# Nanobody mutations against a Sorangium guanylate cyclase domain-containing protein

Target, a guanylate cyclase domain-containing protein from Sorangium: MITDISAFSSSKLEIGSAVKVPSATVLFVDMRSSTRRAYELGAAKTYITMHSLLPALAHIVAEQNGYIVGFRGDGLFAVFGIDSNGNPSIGAKAVGTACQAGCYMVEAVEAAVNPILEAFDIPGDVAVGVGVDAGEIVITKIGLQGMWEITAYGDAVNRAAKLCSKGSGQVIVSTEAQTNIGTSKNGKLKISKYIPFDDNLFGQVVTSDASLLPAKMSLLG

Starting nanobody, numbered sequentially along the chain: QVQLVESGGGLVQPGGSLRLSCAASGITSPNTVMGWYRQAPGKQRELVARSSYRGRTRYADSVKGRFTISRDNDKSTVYLQMNSLKPEDTAVYYCNIIEVLDVIFDLENSWGQGTQVTVSS

All structures and outcomes below were computed predictions, and none was checked by experiment.

## CDR2 and the CDR3 loop

Trial 1 combined R56S in CDR2 with I104F in CDR3. Next to the baseline, here the starting design, the variant was predicted to bind about equally well. Binder Arg56 had formed a salt bridge with target Asp121 and rested against Glu118, Ile122 and Pro123, whereas serine only grazed Glu118. Binder Phe104 met target His51 in place of Pro55 and Leu220, and binder Leu107 lost its backbone hydrogen bond to target Met217. Either the arginine was dispensable or the phenylalanine offset its loss. Neither mutation was kept.

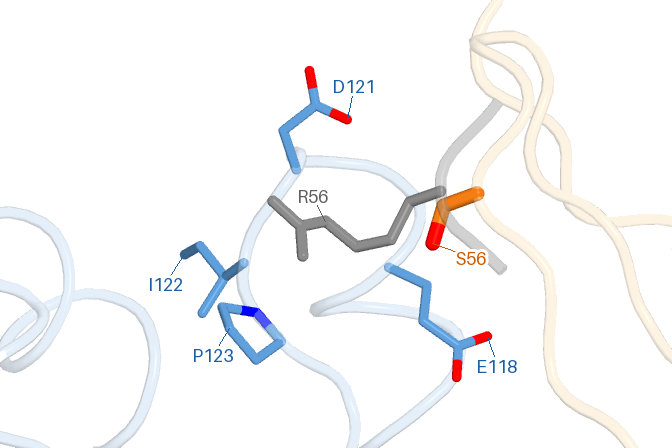
R56S beside target Glu118, Asp121, Ile122 and Pro123, with the old side chain gray, the new one orange and target residues blue. Throughout, dashed lines are the polar contacts of just the one model drawn; the text goes by what most predictions agree on, which may be fewer bonds.

Trial 2 placed R50W and S52R in CDR2. With both in place, the target was predicted to be engaged far worse than by the baseline. Binder Arg50 had formed salt bridges with target Glu110 and Glu118, hydrogen-bonded to the Glu110 backbone and leaned on Pro115, while binder Ser52 lay against Glu118. The variant could not be placed reliably. Tryptophan cannot supply that charge pairing, and the new arginine may have added crowding. The pair was dropped.

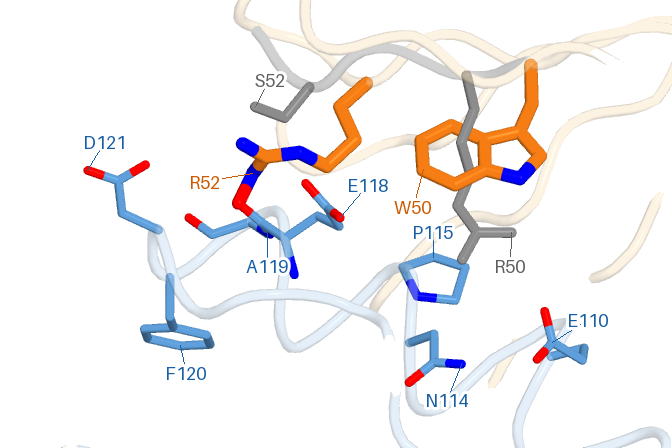
R50W and S52R near target Glu110, Pro115 and Glu118.

Trial 3 paired R50N with L107M in CDR3. Predicted affinity was greatly diminished versus the baseline, which stood. Binder Leu107 had contacted target Ala112 and Ile116, but no dependable structure showed what methionine did. Since methionine preserves hydrophobic character, the likelier cause was the short, neutral asparagine facing the target's glutamates, although the mutations were not separated.

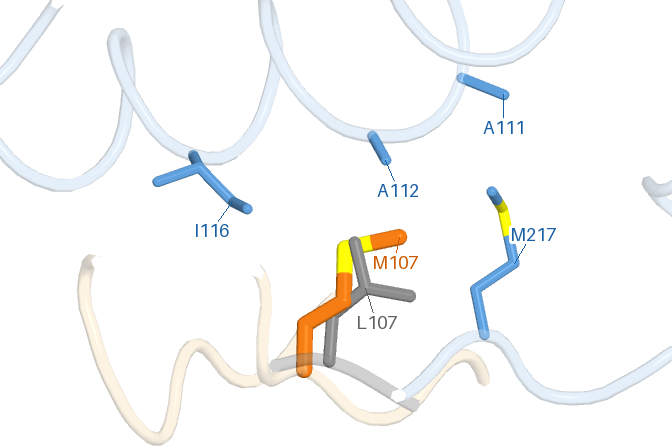
L107M near target Ala111, Ala112, Ile116 and Met217.

Trial 4 made R58Y alone, in CDR2. The variant behaved in the model as a compromised binder and was discarded. Binder Arg58 had lain against target Glu110 in a salt bridge, while tyrosine merely brushed Glu110 and Glu118. This suggested that a positive charge suited the acidic patch better than an aromatic ring.

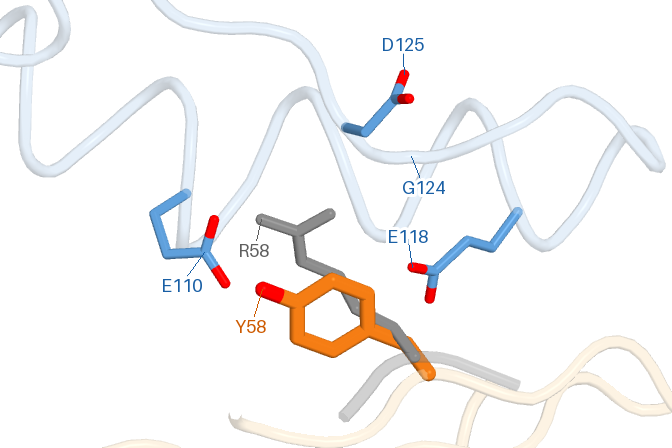
R58Y among target Glu110, Glu118, Gly124 and Asp125.

Trial 5 joined R56W to V100M in CDR3. Much weaker binding was computed for the pair, and the baseline stayed. Binder Val100 had sat on the target helix at Ile116 and Ala119, and the variant's placement was too uncertain to read new contacts. A longer side chain may have crowded that helix, or tryptophan may have fitted poorly beside target Asp121.

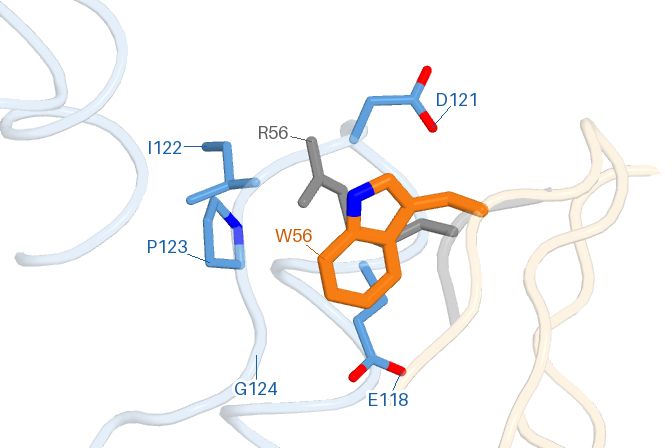
R56W beside target Glu118, Asp121, Ile122 and Pro123.

Trial 6 introduced L107A. Against the target, the variant was predicted to perform on par with the baseline. Alanine still touched target Ile116 but gave up Ala112 and the backbone bond to Met217. Meanwhile binder Trp111 gained packing and a hydrogen bond to the backbone of target Leu213, which may have compensated. Leucine appeared nonessential but was retained.

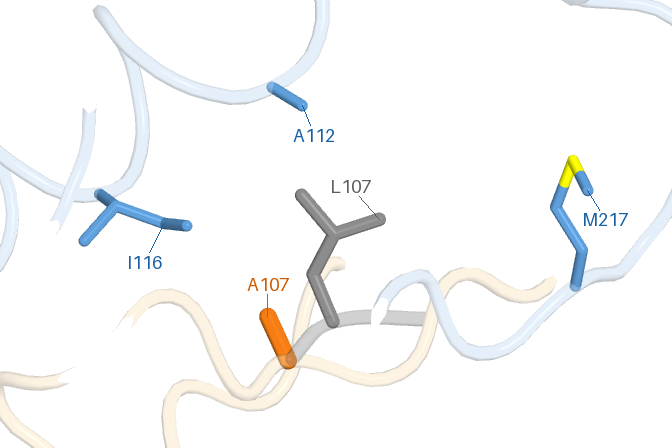
L107A facing target Ala112, Ile116 and Met217.

Trial 7 combined R56I and R58K. Next to the baseline, this variant was expected to bind about as well. Binder Ile56 lay against target Glu118 and Asp121 without a salt bridge, and binder Lys58 preserved the bridge to Glu110. Together with the serine and tyrosine results, this implied that charge mattered more at position 58 than at 56. Neither mutation was carried forward.

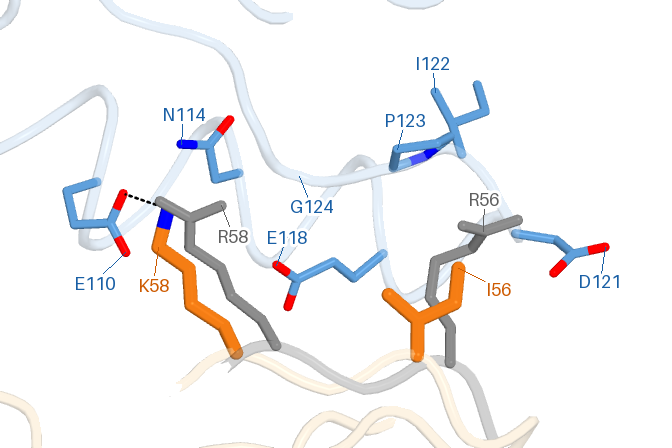
R56I and R58K near target Glu110, Glu118 and Asp121.

## CDR1 and CDR3 along the target helices

Trial 8 paired P30D in CDR1 with V103A in CDR3. With these in place, modelled engagement of the target was better than the baseline's, and the variant became the new baseline. Binder position 30 had no stable target contact before or after. Binder Ala103 kept the backbone hydrogen bond to target Ser52 and the contact with Phe120, but no longer reached Ile48.

Elsewhere, binder Arg45, Phe105 and Asp106 gained contacts with target Leu213, Ile116 and Leu220, respectively, while target Met217 lost its Phe105 contact and its backbone bond to Leu107. The smaller side chain may have let CDR3 resettle, though an indirect effect of Asp30 could not be excluded.

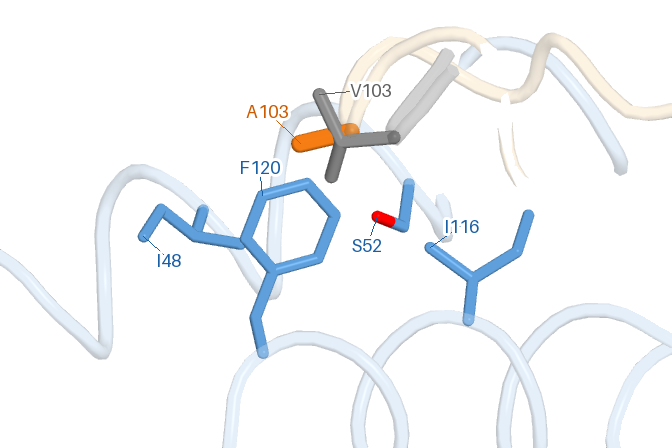
V103A among target Ile48, Ser52, Ile116 and Phe120.

Trial 9 made V33I in CDR1. Predicted affinity was retained at about the baseline level. Isoleucine kept valine's contacts with target Pro115 and Ala119 and also reached Glu118. An extra methylene against a charged residue apparently offered little, and valine stayed.

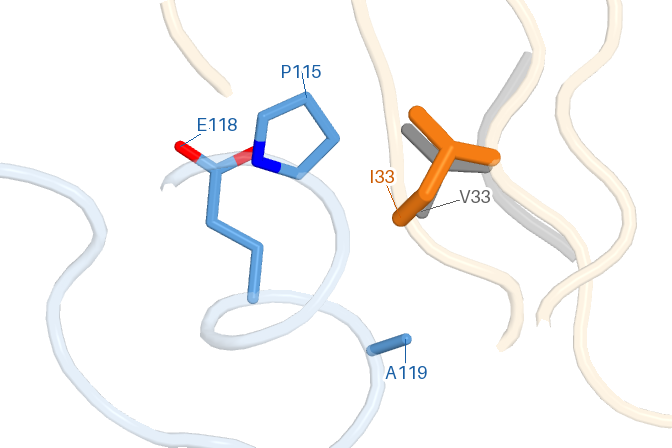
V33I against target Pro115, Glu118 and Ala119.

Trial 10 placed I104F and L107F in CDR3. The variant behaved as an improved binder in the prediction and became the baseline. Binder Ile104 had by then contacted only target His51, and phenylalanine added Tyr47 and Leu220. Binder Phe107 kept leucine's contacts with target Ala112, Ile116 and Met217 and restored the backbone bond to Met217.

Binder Phe105 also regained Met217 and framework Gln44 reached target Thr207, while binder Tyr37 and Arg45 left Leu213 and Arg58 shifted its packing from Glu110 to Asp125. The rings plausibly covered this largely hydrophobic surface more fully, but neither was tested alone.

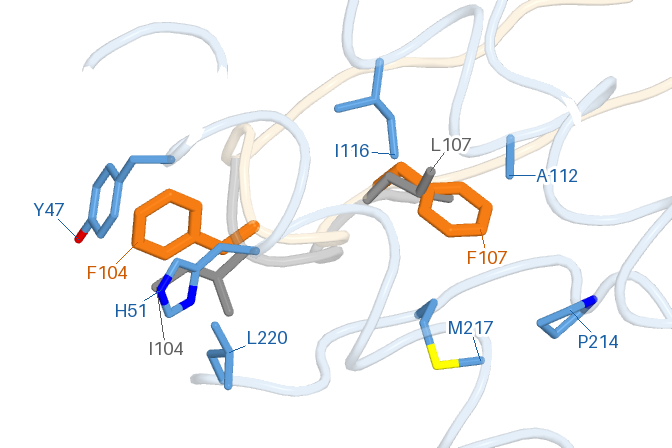
I104F and L107F with target Tyr47, His51, Ala112, Ile116, Met217 and Leu220.

## Around the target's Glu110 to Phe120 helix

Trial 11 combined R50I and A103I. Far weaker binding than the baseline's was computed, and both were rejected. No trustworthy complex emerged. Isoleucine at binder position 50 could not reproduce the salt bridges to target Glu110 and Glu118, and at 103 it added bulk near target Ser52 and Phe120. Every variant lacking Arg50 had now fared very poorly, which implicated that residue, though each carried a second mutation.

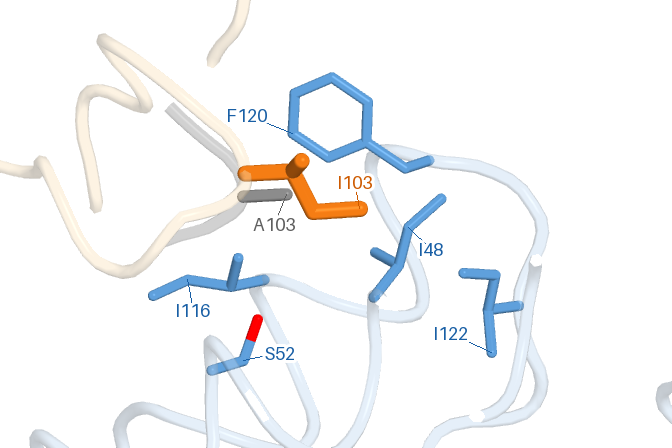
A103I near target Ile48, Ser52, Ile116 and Phe120.

Trial 12 introduced D106P and F107V in CDR3. Against the target, the variant was predicted to perform worse than the baseline and was set aside. Binder Asp106 had hydrogen-bonded to target Ser218, whereas proline contacted Ile116 instead. Binder Val107 held no lasting contact, losing both the ring's packing and the backbone bond to Met217. Because alanine had earlier been tolerated at 107, size alone seemed an incomplete explanation. Proline or the branched valine may have distorted the backbone.

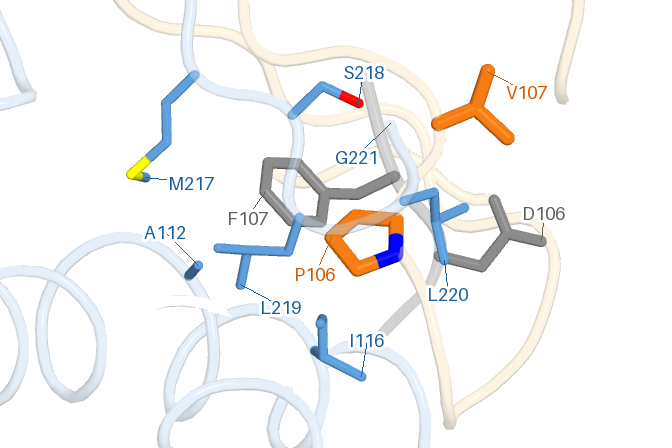
D106P and F107V beside target Ala112, Ile116, Met217 and Ser218.

Trial 13 made the single CDR3 mutation D102S. Next to the baseline, the variant was predicted to bind better, and it became the new baseline. Aspartate and serine both only skimmed target Ile116 and Phe120, so the contacts did not explain the gain. Removing a charge beside hydrophobic residues might have lowered the cost of shedding water.

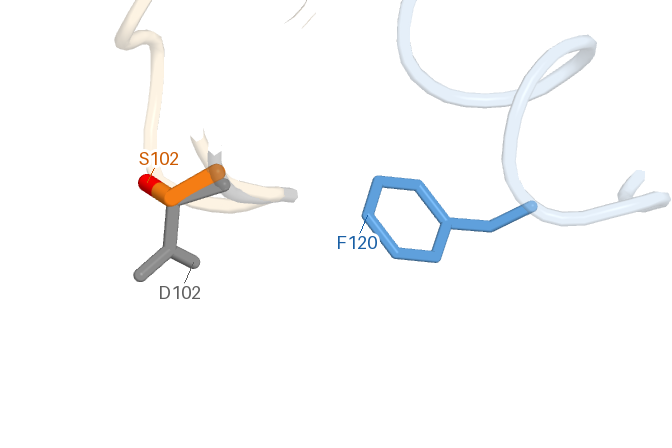
D102S near target Phe120.

Trial 14 paired V100P with S102K in CDR3. With these in place, predicted engagement was far worse than the baseline's, and neither was kept. Binder Val100 had covered target Ile116, Ala119 and Phe120, but proline retained only Ala119, and Lys102 found no steady partner. Among other shifts, binder Arg56 lost its hydrogen bond to the target Asp121 backbone. Lost hydrophobic packing, a constrained loop and the return of a charge at 102 could each have contributed.

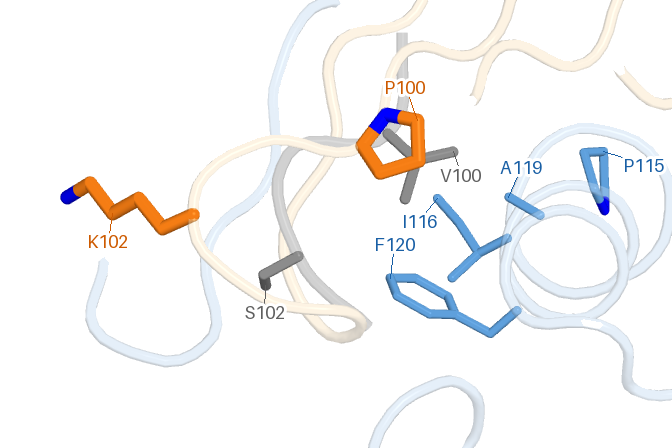
V100P and S102K along target Pro115, Ile116, Ala119 and Phe120.

Trial 15 made I98R near the start of CDR3. Predicted affinity was sharply diminished versus the baseline, so isoleucine stayed. Arginine preserved the contact with target Pro115 and added a hydrogen bond to the Ala111 backbone. Elsewhere, binder Arg58 left target Gly124 and Asp125, and binder Gln44 moved from Thr207 to Asp209. The new bond probably could not repay the cost of fitting a long, charged side chain into a nonpolar site.

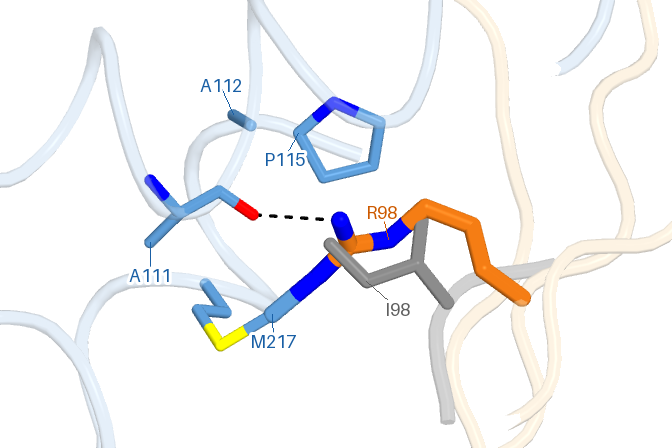
I98R near target Ala111, Ala112, Pro115 and Met217.

## The whole interface

The best design came from trial 13 and carried P30D, D102S, V103A, I104F and L107F. It was predicted to bind far better than the start, with a confidently modelled interface.

Final sequence: QVQLVESGGGLVQPGGSLRLSCAASGITSDNTVMGWYRQAPGKQRELVARSSYRGRTRYADSVKGRFTISRDNDKSTVYLQMNSLKPEDTAVYYCNIIEVLSAFFDFENSWGQGTQVTVSS

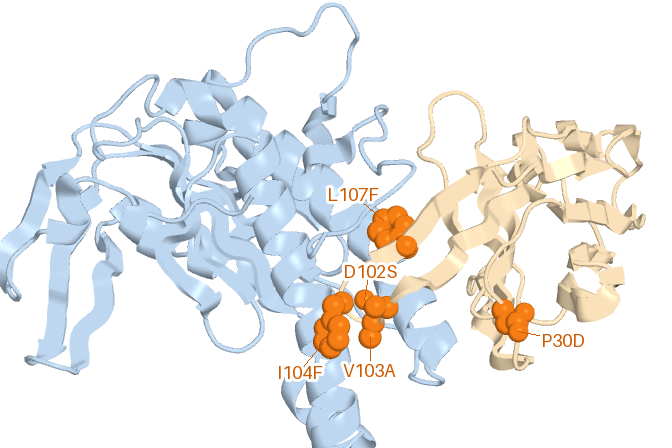
The final complex, with the target pale blue, the binder pale orange and side chains that differ from the start as orange spheres.

The predictions favored a binder with positive charge in CDR2, facing the target's acidic patch around Glu110 and Glu118. Arg50 appeared central, position 58 seemed to prefer arginine or lysine, and position 56 tolerated smaller neutral residues in paired mutations. Against the helix from target Pro115 to Phe120, they favored compact hydrophobic side chains at binder positions 33, 98 and 100.

Further along CDR3, they favored neutral serine at 102 and, within paired changes, alanine at 103 and phenylalanine at 104 and 107. These rings flanked the unvaried Phe105, with backbone hydrogen bonds tying the loop to target Ser52, Ala215 and Met217. The predictions argued against tyrosine at 58 and arginine at 98 and, less directly, against replacing Arg50, placing a charge at 102, or introducing proline at 100 or 106.